Student: A tryptophan stands out in a loop near the end of this target's chain, at the site we are considering. The protein is aminoglycoside N(6')-acetyltransferase type 1 from Alphaproteobacteria, and the design is an 86-residue minibinder.

The target sequence is: MSASERYTFREVTPADLPLLAEWQLRPHVRKWWDTAEPFTAQKLKDTRVKRWIVETTQRPFAYLQDYSVHGWEDHHFFSLPKGSRGIDQYIGEADMTGKGHGPAFIAQHLKALFEAGVPVVATDPHPDNTRAISAYKKAGFEVFGSSQATQWGLILPMKVSSSS

The starting binder is: GISRQDRRDIERIIRLMRALDASPIRKSRRVRRIYREIVRLIGRVQYVFPGNRRAARYMRLSVRGTGRVPQNRELIRIQERFLRRQ

Computed backbone of the complex, before any changes:
Amino acid sequence: MSASERYTFREVTPADLPLLAEWQLRPHVRKWWDTAEPFTAQKLKDTRVKRWIVETTQRPFAYLQDYSVHGWEDHHFFSLPKGSRGIDQYIGEADMTGKGHGPAFIAQHLKALFEAGVPVVATDPHPDNTRAISAYKKAGFEVFGSSQATQWGLILPMKVSSSS
Amino acid sequence: GISRQDRRDIERIIRLMRALDASPIRKSRRVRRIYREIVRLIGRVQYVFPGNRRAARYMRLSVRGTGRVPQNRELIRIQERFLRRQ
């Protein structure tokens, strides 16, 4: 089965907020994601960000968001080509970590974004988040700058272009 | 040659930058508050480094999160060296 068919990406709705809250309290998620800013129905209305529940045929297991890097004029990715998007993600179900799912669903979503005409996809993990960095590299991302302090924290800039 | 207030502000910038560097969490209210305070303090003291325009420029670029800038730790070291000269 190809990576492009392995996962279902369905849009987050308010009915998913309890699941996201539960996932974000789990130790392996809360290490990198703040629990003081829970998702709310109002946050879901921000059209700059598309938010996805990632599912196998058996269960939901991960969260991914992709966003317009040009939605904020002071964003550290603002200089990327028009139409470029950023991504953030986590695996909410601990028993699904370390099994190759991360690179696989990231790559599946990248393919969908590139097919939709996105020229560059970027991501900004914390430089100490070696699991996320490894998953992004396996999905085709490359580091393209030094770690830097931003209003979103300390980040390591990574990107991949559509023609790769 | 810097005022006592300028010295306290730079020391606070260093502490806050170390706290930001040590925080694994991105995109949080706490991280944004730390970042905003760093930016505010930089605005107060950015011109006290007249003999090191490169360091002042890097501080402004780093705390604004634009372009390519040195790692947070390098900016901490630049500030610490500056304070030791005073």

Tutor: That is the target's Trp152. We can explore the site through a ranked series of variants, each made from and compared with the current lead, the best design so far. All the structures and effects on binding come from computation rather than measurement.

Student: What does I25G do, in a loop of the binder?

Tutor: Computed binding goes down, so the starting design remains the current lead. Neither version can be placed reliably on the target, so contacts cannot explain the result. Replacing isoleucine with glycine removes a hydrophobic side chain and frees the backbone, and either could be costly.

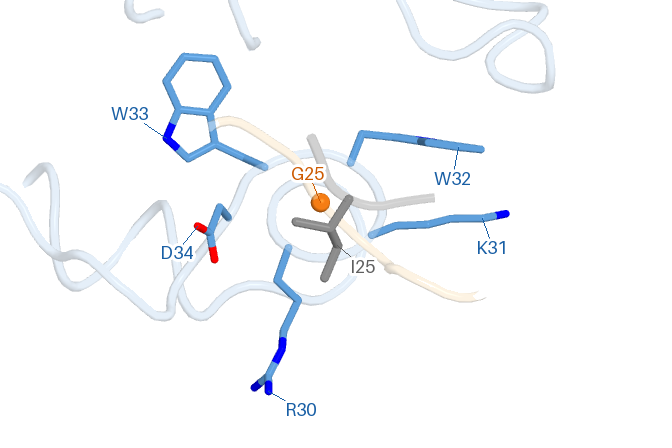
Close-up of I25G, with the old side chain in gray, the new residue in orange, and target residues Arg30, Lys31, Trp32, Trp33 and Asp34 in blue. The close-ups each come from a single predicted structure, whose polar contacts are dashed; the text goes by what most predictions agree on, which may be fewer bonds.

Student: How about R29D, in the binder's second helix?

Tutor: It is predicted to weaken binding and is not kept. A long positive side chain becomes a short negative one, which might suit an acidic target surface poorly. That is only an inference, since the binder's position is uncertain both before and after.

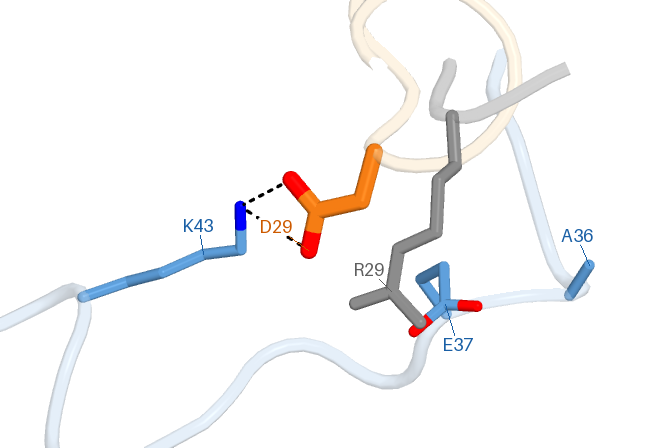
R29D is shown with target residues Ala36, Glu37 and Lys43.

Student: And Y35F, in the same helix?

Tutor: This mutation is predicted to be harmless but brings no gain, so the binder keeps Tyr35. Phenylalanine retains the aromatic ring and lacks only the hydroxyl. The hydroxyl may matter little, although neither design settles into a dependable pose that could show why.

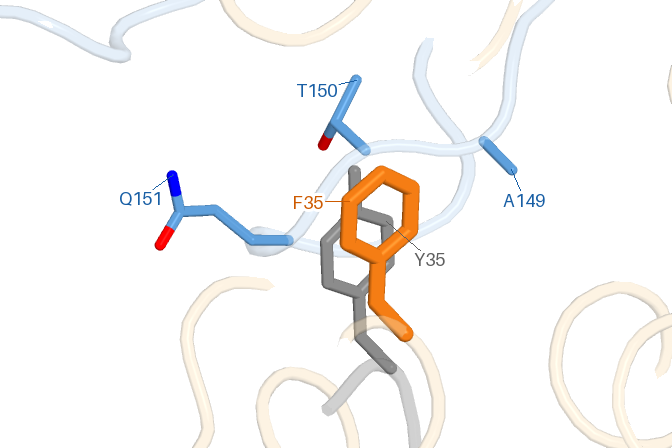
Y35F is shown with target residues Ala149, Thr150 and Gln151.

Student: What happens with S28R, in the loop before that helix?

Tutor: It is expected to reduce affinity, and the binder's Ser28 stays. Arginine adds bulk and positive charge where there was a small polar group. With no trustworthy placement for either design, the contacts cannot tell us which property matters.

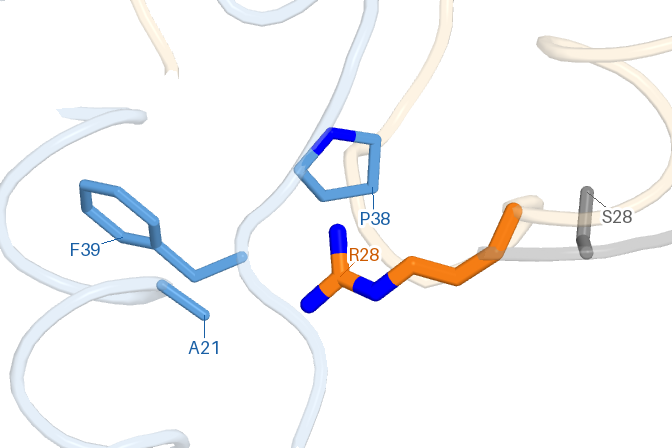
S28R is shown with target residues Ala21, Pro38 and Phe39, with the old binder laid onto the new pose.

Student: What about D21L, in the first helix?

Tutor: Computed binding goes up, and this variant becomes the current lead. With Asp21 the binder has no well-defined position. With Leu21 it has one, and the new side chain rests against the target's Leu154. Exchanging a carboxylate for a hydrocarbon probably lets the two surfaces meet without the cost of stripping water from a charge.

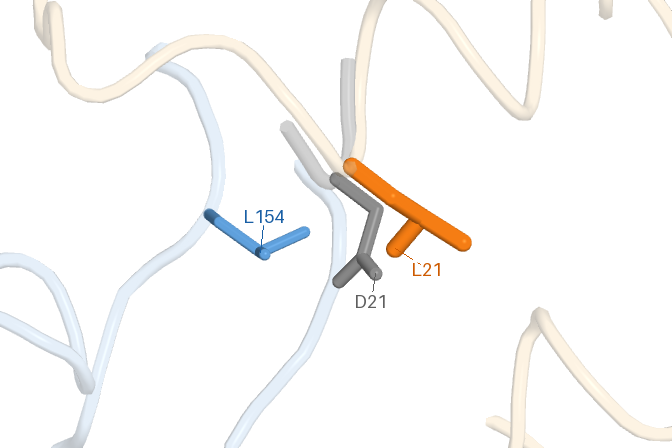
D21L is shown with the target's Leu154.

Student: With Leu21 in place, what does the loop mutation R26L do?

Tutor: It is predicted to weaken binding greatly and is dropped. The binder's Arg26 forms salt bridges with the target's Asp88 and Asp124 and a hydrogen bond to the backbone of Asp124. It also lies against target residues Asp124, Pro125, His126 and Ile155. Leucine's side chain offers neither charge nor hydrogen bonds, and the variant loses its defined pose. This acidic patch appears to need a positive partner.

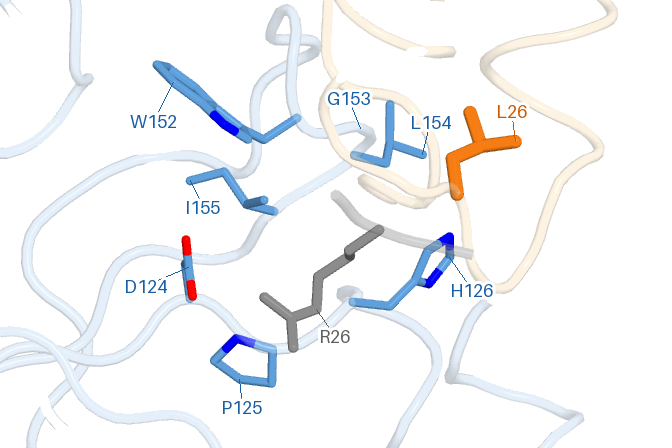
R26L is laid onto the earlier design's pose, with target residues including Asp124, Pro125, His126 and Ile155.

Student: And P24L, in that same loop?

Tutor: The modelled interface deteriorates badly, so the current lead stands. The binder's Pro24 sits against the target's Trp32, whereas the leucine variant cannot be positioned with confidence. Proline fits well against aromatic rings and also restricts the backbone. Leucine is hydrophobic too, but may be unable to hold the loop in shape.

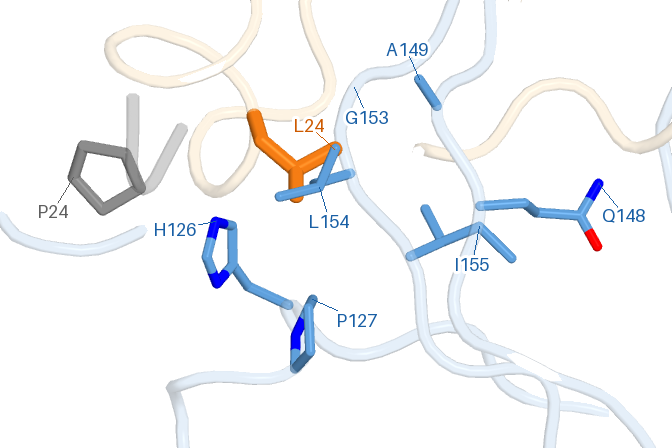
P24L is laid onto the earlier design's pose, with target residues including His126, Pro127, Leu154 and Ile155.

Student: Back in the first helix, how does L21M fare?

Tutor: The prediction is that it harms binding, so the binder keeps Leu21. Its contact with the target's Leu154 gives way to an uncertain pose with methionine. Leucine therefore outranks both a charged residue and another hydrophobic one here. That suggests shape matters as well as greasiness, with a branched side chain fitting better than a longer, more flexible one.

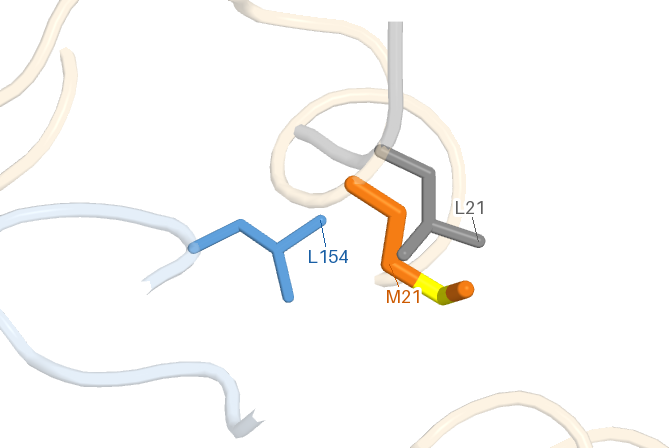
L21M is shown with the target's Leu154.

Student: What does Y35N do in the second helix?

Tutor: Computed binding falls sharply, and the mutation is not kept. The binder's Tyr35 lies along the target's Ala149, Thr150 and Gln151, while asparagine leaves no reliable pose. Since phenylalanine is tolerated, the broad ring is probably the useful part, though that comparison comes from the starting design, whose placement is unclear.

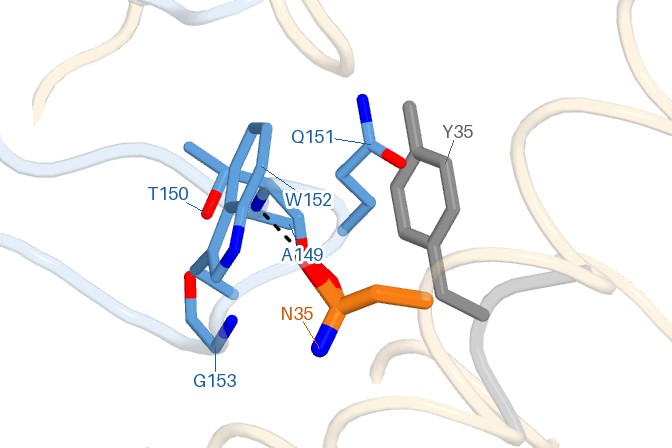
Y35N is shown with the target loop from Ala149 to Gly153.

Student: What about R68T, in the loop before the fourth helix?

Tutor: The modelled interface improves greatly, making D21L/R68T the current lead. The binder's Arg68 has no consistent contact with the target, but Thr68 nestles against the target's Ser146. A short side chain may fit beside this loop more easily than a long charged one. Two contacts disappear elsewhere: binder Arg32 with target Gln151, and binder Tyr35 with target Ala149. The gain may thus involve a shift in how the binder sits.

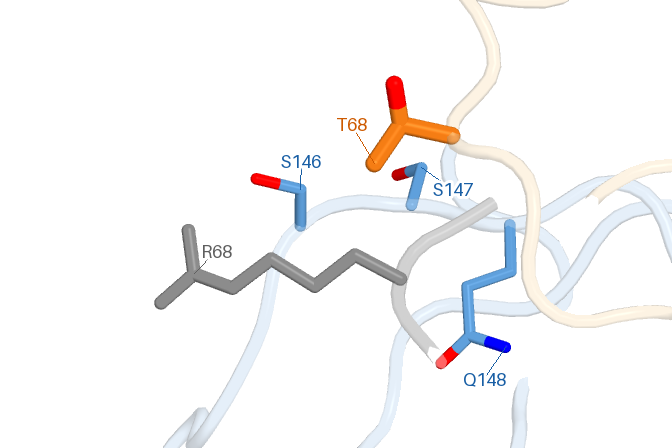
R68T is shown with target residues Ser146, Ser147 and Gln148, with the old binder laid onto the new pose.

Student: And G67L, right beside it?

Tutor: Computed binding is about level, so the current lead keeps Gly67. Glycine and leucine both make a main-chain hydrogen bond to the backbone of the target's Ala149. That bond needs no side chain, and leucine adds no contact, which would account for the tie.

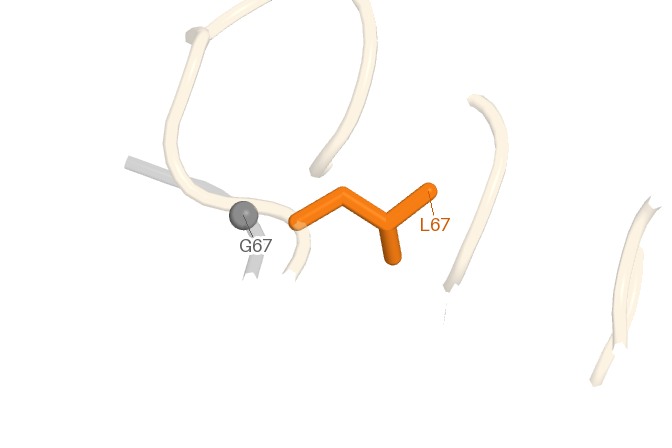
G67L is shown, with no target residue close enough to be drawn.

Student: How does V69S do, in the fourth helix?

Tutor: A large reduction in affinity is expected, and the variant is set aside. The binder's Val69 makes a backbone-to-backbone hydrogen bond with the target's Ser147 and presses against both Ser147 and Leu154. With serine, the binder's placement becomes uncertain. Serine could in principle make the same backbone bond, so the likelier cause is the loss of valine's hydrophobic bulk.

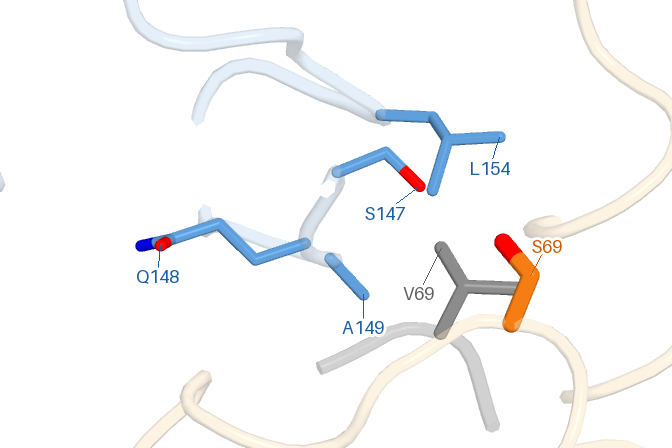
V69S is shown with target residues Ser147, Gln148, Ala149 and Leu154.

Student: What does S62F do, in the third helix?

Tutor: It is predicted to strengthen binding greatly, and D21L/S62F/R68T becomes the current lead. The contacts do not explain this, because neither Ser62 nor Phe62 touches the target consistently. Phenylalanine might improve the binder's internal packing or steady its helix, but that is conjecture.

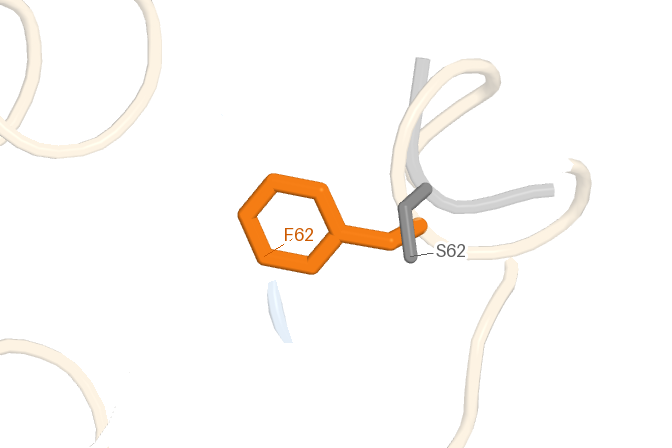
S62F is shown, with no target residue near enough to appear.

Student: What happens to G67L now that Phe62 is present?

Tutor: This time computed binding goes down, and the binder keeps Gly67. The backbone hydrogen bond to the target's Ala149 is there with either residue, so the contacts give no reason. Perhaps the loop relies more on glycine's backbone freedom once Phe62 is present. A mutation that is neutral in one design need not be neutral in another.

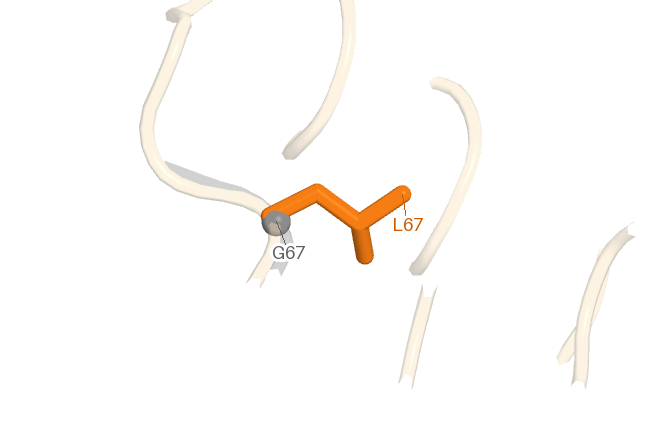
G67L is shown in the binder carrying Phe62, with no target residue close enough to be drawn.

Student: And L20D, in the first helix?

Tutor: It is predicted to be very harmful and is not carried forward. The binder's Leu20 only grazes the target's Ala149, Thr150, Gly153 and Leu154, and Asp20 still brushes Ala149 and Leu154. Such faint contacts hardly account for so large a drop. Aspartate may put a charge in poorly hydrated surroundings or unsettle the helix.

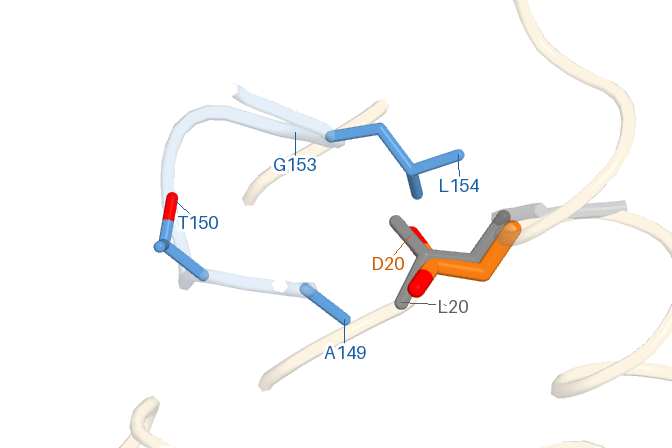
L20D is shown with target residues Ala149, Thr150, Gly153 and Leu154.

Student: Which design ranks highest overall?

Tutor: D21L/S62F/R68T ranks far above the start and has a confidently predicted interface, though whether it really binds is unknown.

Its sequence is: GISRQDRRDIERIIRLMRALLASPIRKSRRVRRIYREIVRLIGRVQYVFPGNRRAARYMRLFVRGTGTVPQNRELIRIQERFLRRQ

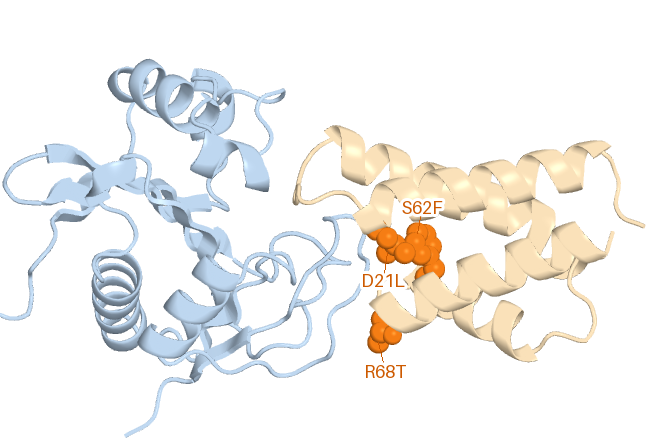
The whole final complex shows the target in pale blue and the binder in pale orange, with the side chains changed by D21L/S62F/R68T as orange spheres.

Student: So what does this target want from a binder?

Tutor: The predictions favor positive charge facing the target's Asp88 and Asp124. The binder's Arg26 and Lys27 each form salt bridges with both. Lys27 also hydrogen-bonds to the target's Tyr67 and meets Trp152 through packing and a backbone hydrogen bond, although no variant tests it.

They also favor well-fitted hydrophobic side chains. The binder's branched Leu21 and Val69 meet the target's Leu154, its rigid Pro24 meets Trp32, and its aromatic Tyr35 lies along Thr150 and Gln151. In the final model, binder Ile25 covers the target's Trp32, Trp33 and Asp34, and binder Val31 rests on Trp152. Nearby, the binder's small Ser28 touches target Asp34, and its Arg29 lies against target Glu37, where an aspartate might be repelled.

Along the target's Ser146 to Ala149, the models favor a close approach, with backbone hydrogen bonds from the binder's Gly65, Gly67 and Val69 and a compact threonine at position 68. They also prefer leucine at binder position 20 and phenylalanine at 62, despite little or no direct contact.

The changes to avoid in the binder, on these predictions, are aspartate at 20, 21 or 29, leucine at 24 or 26, methionine at 21, glycine at 25, arginine at 28, small polar residues at 35 or 69, and leucine at 67 once Phe62 is present.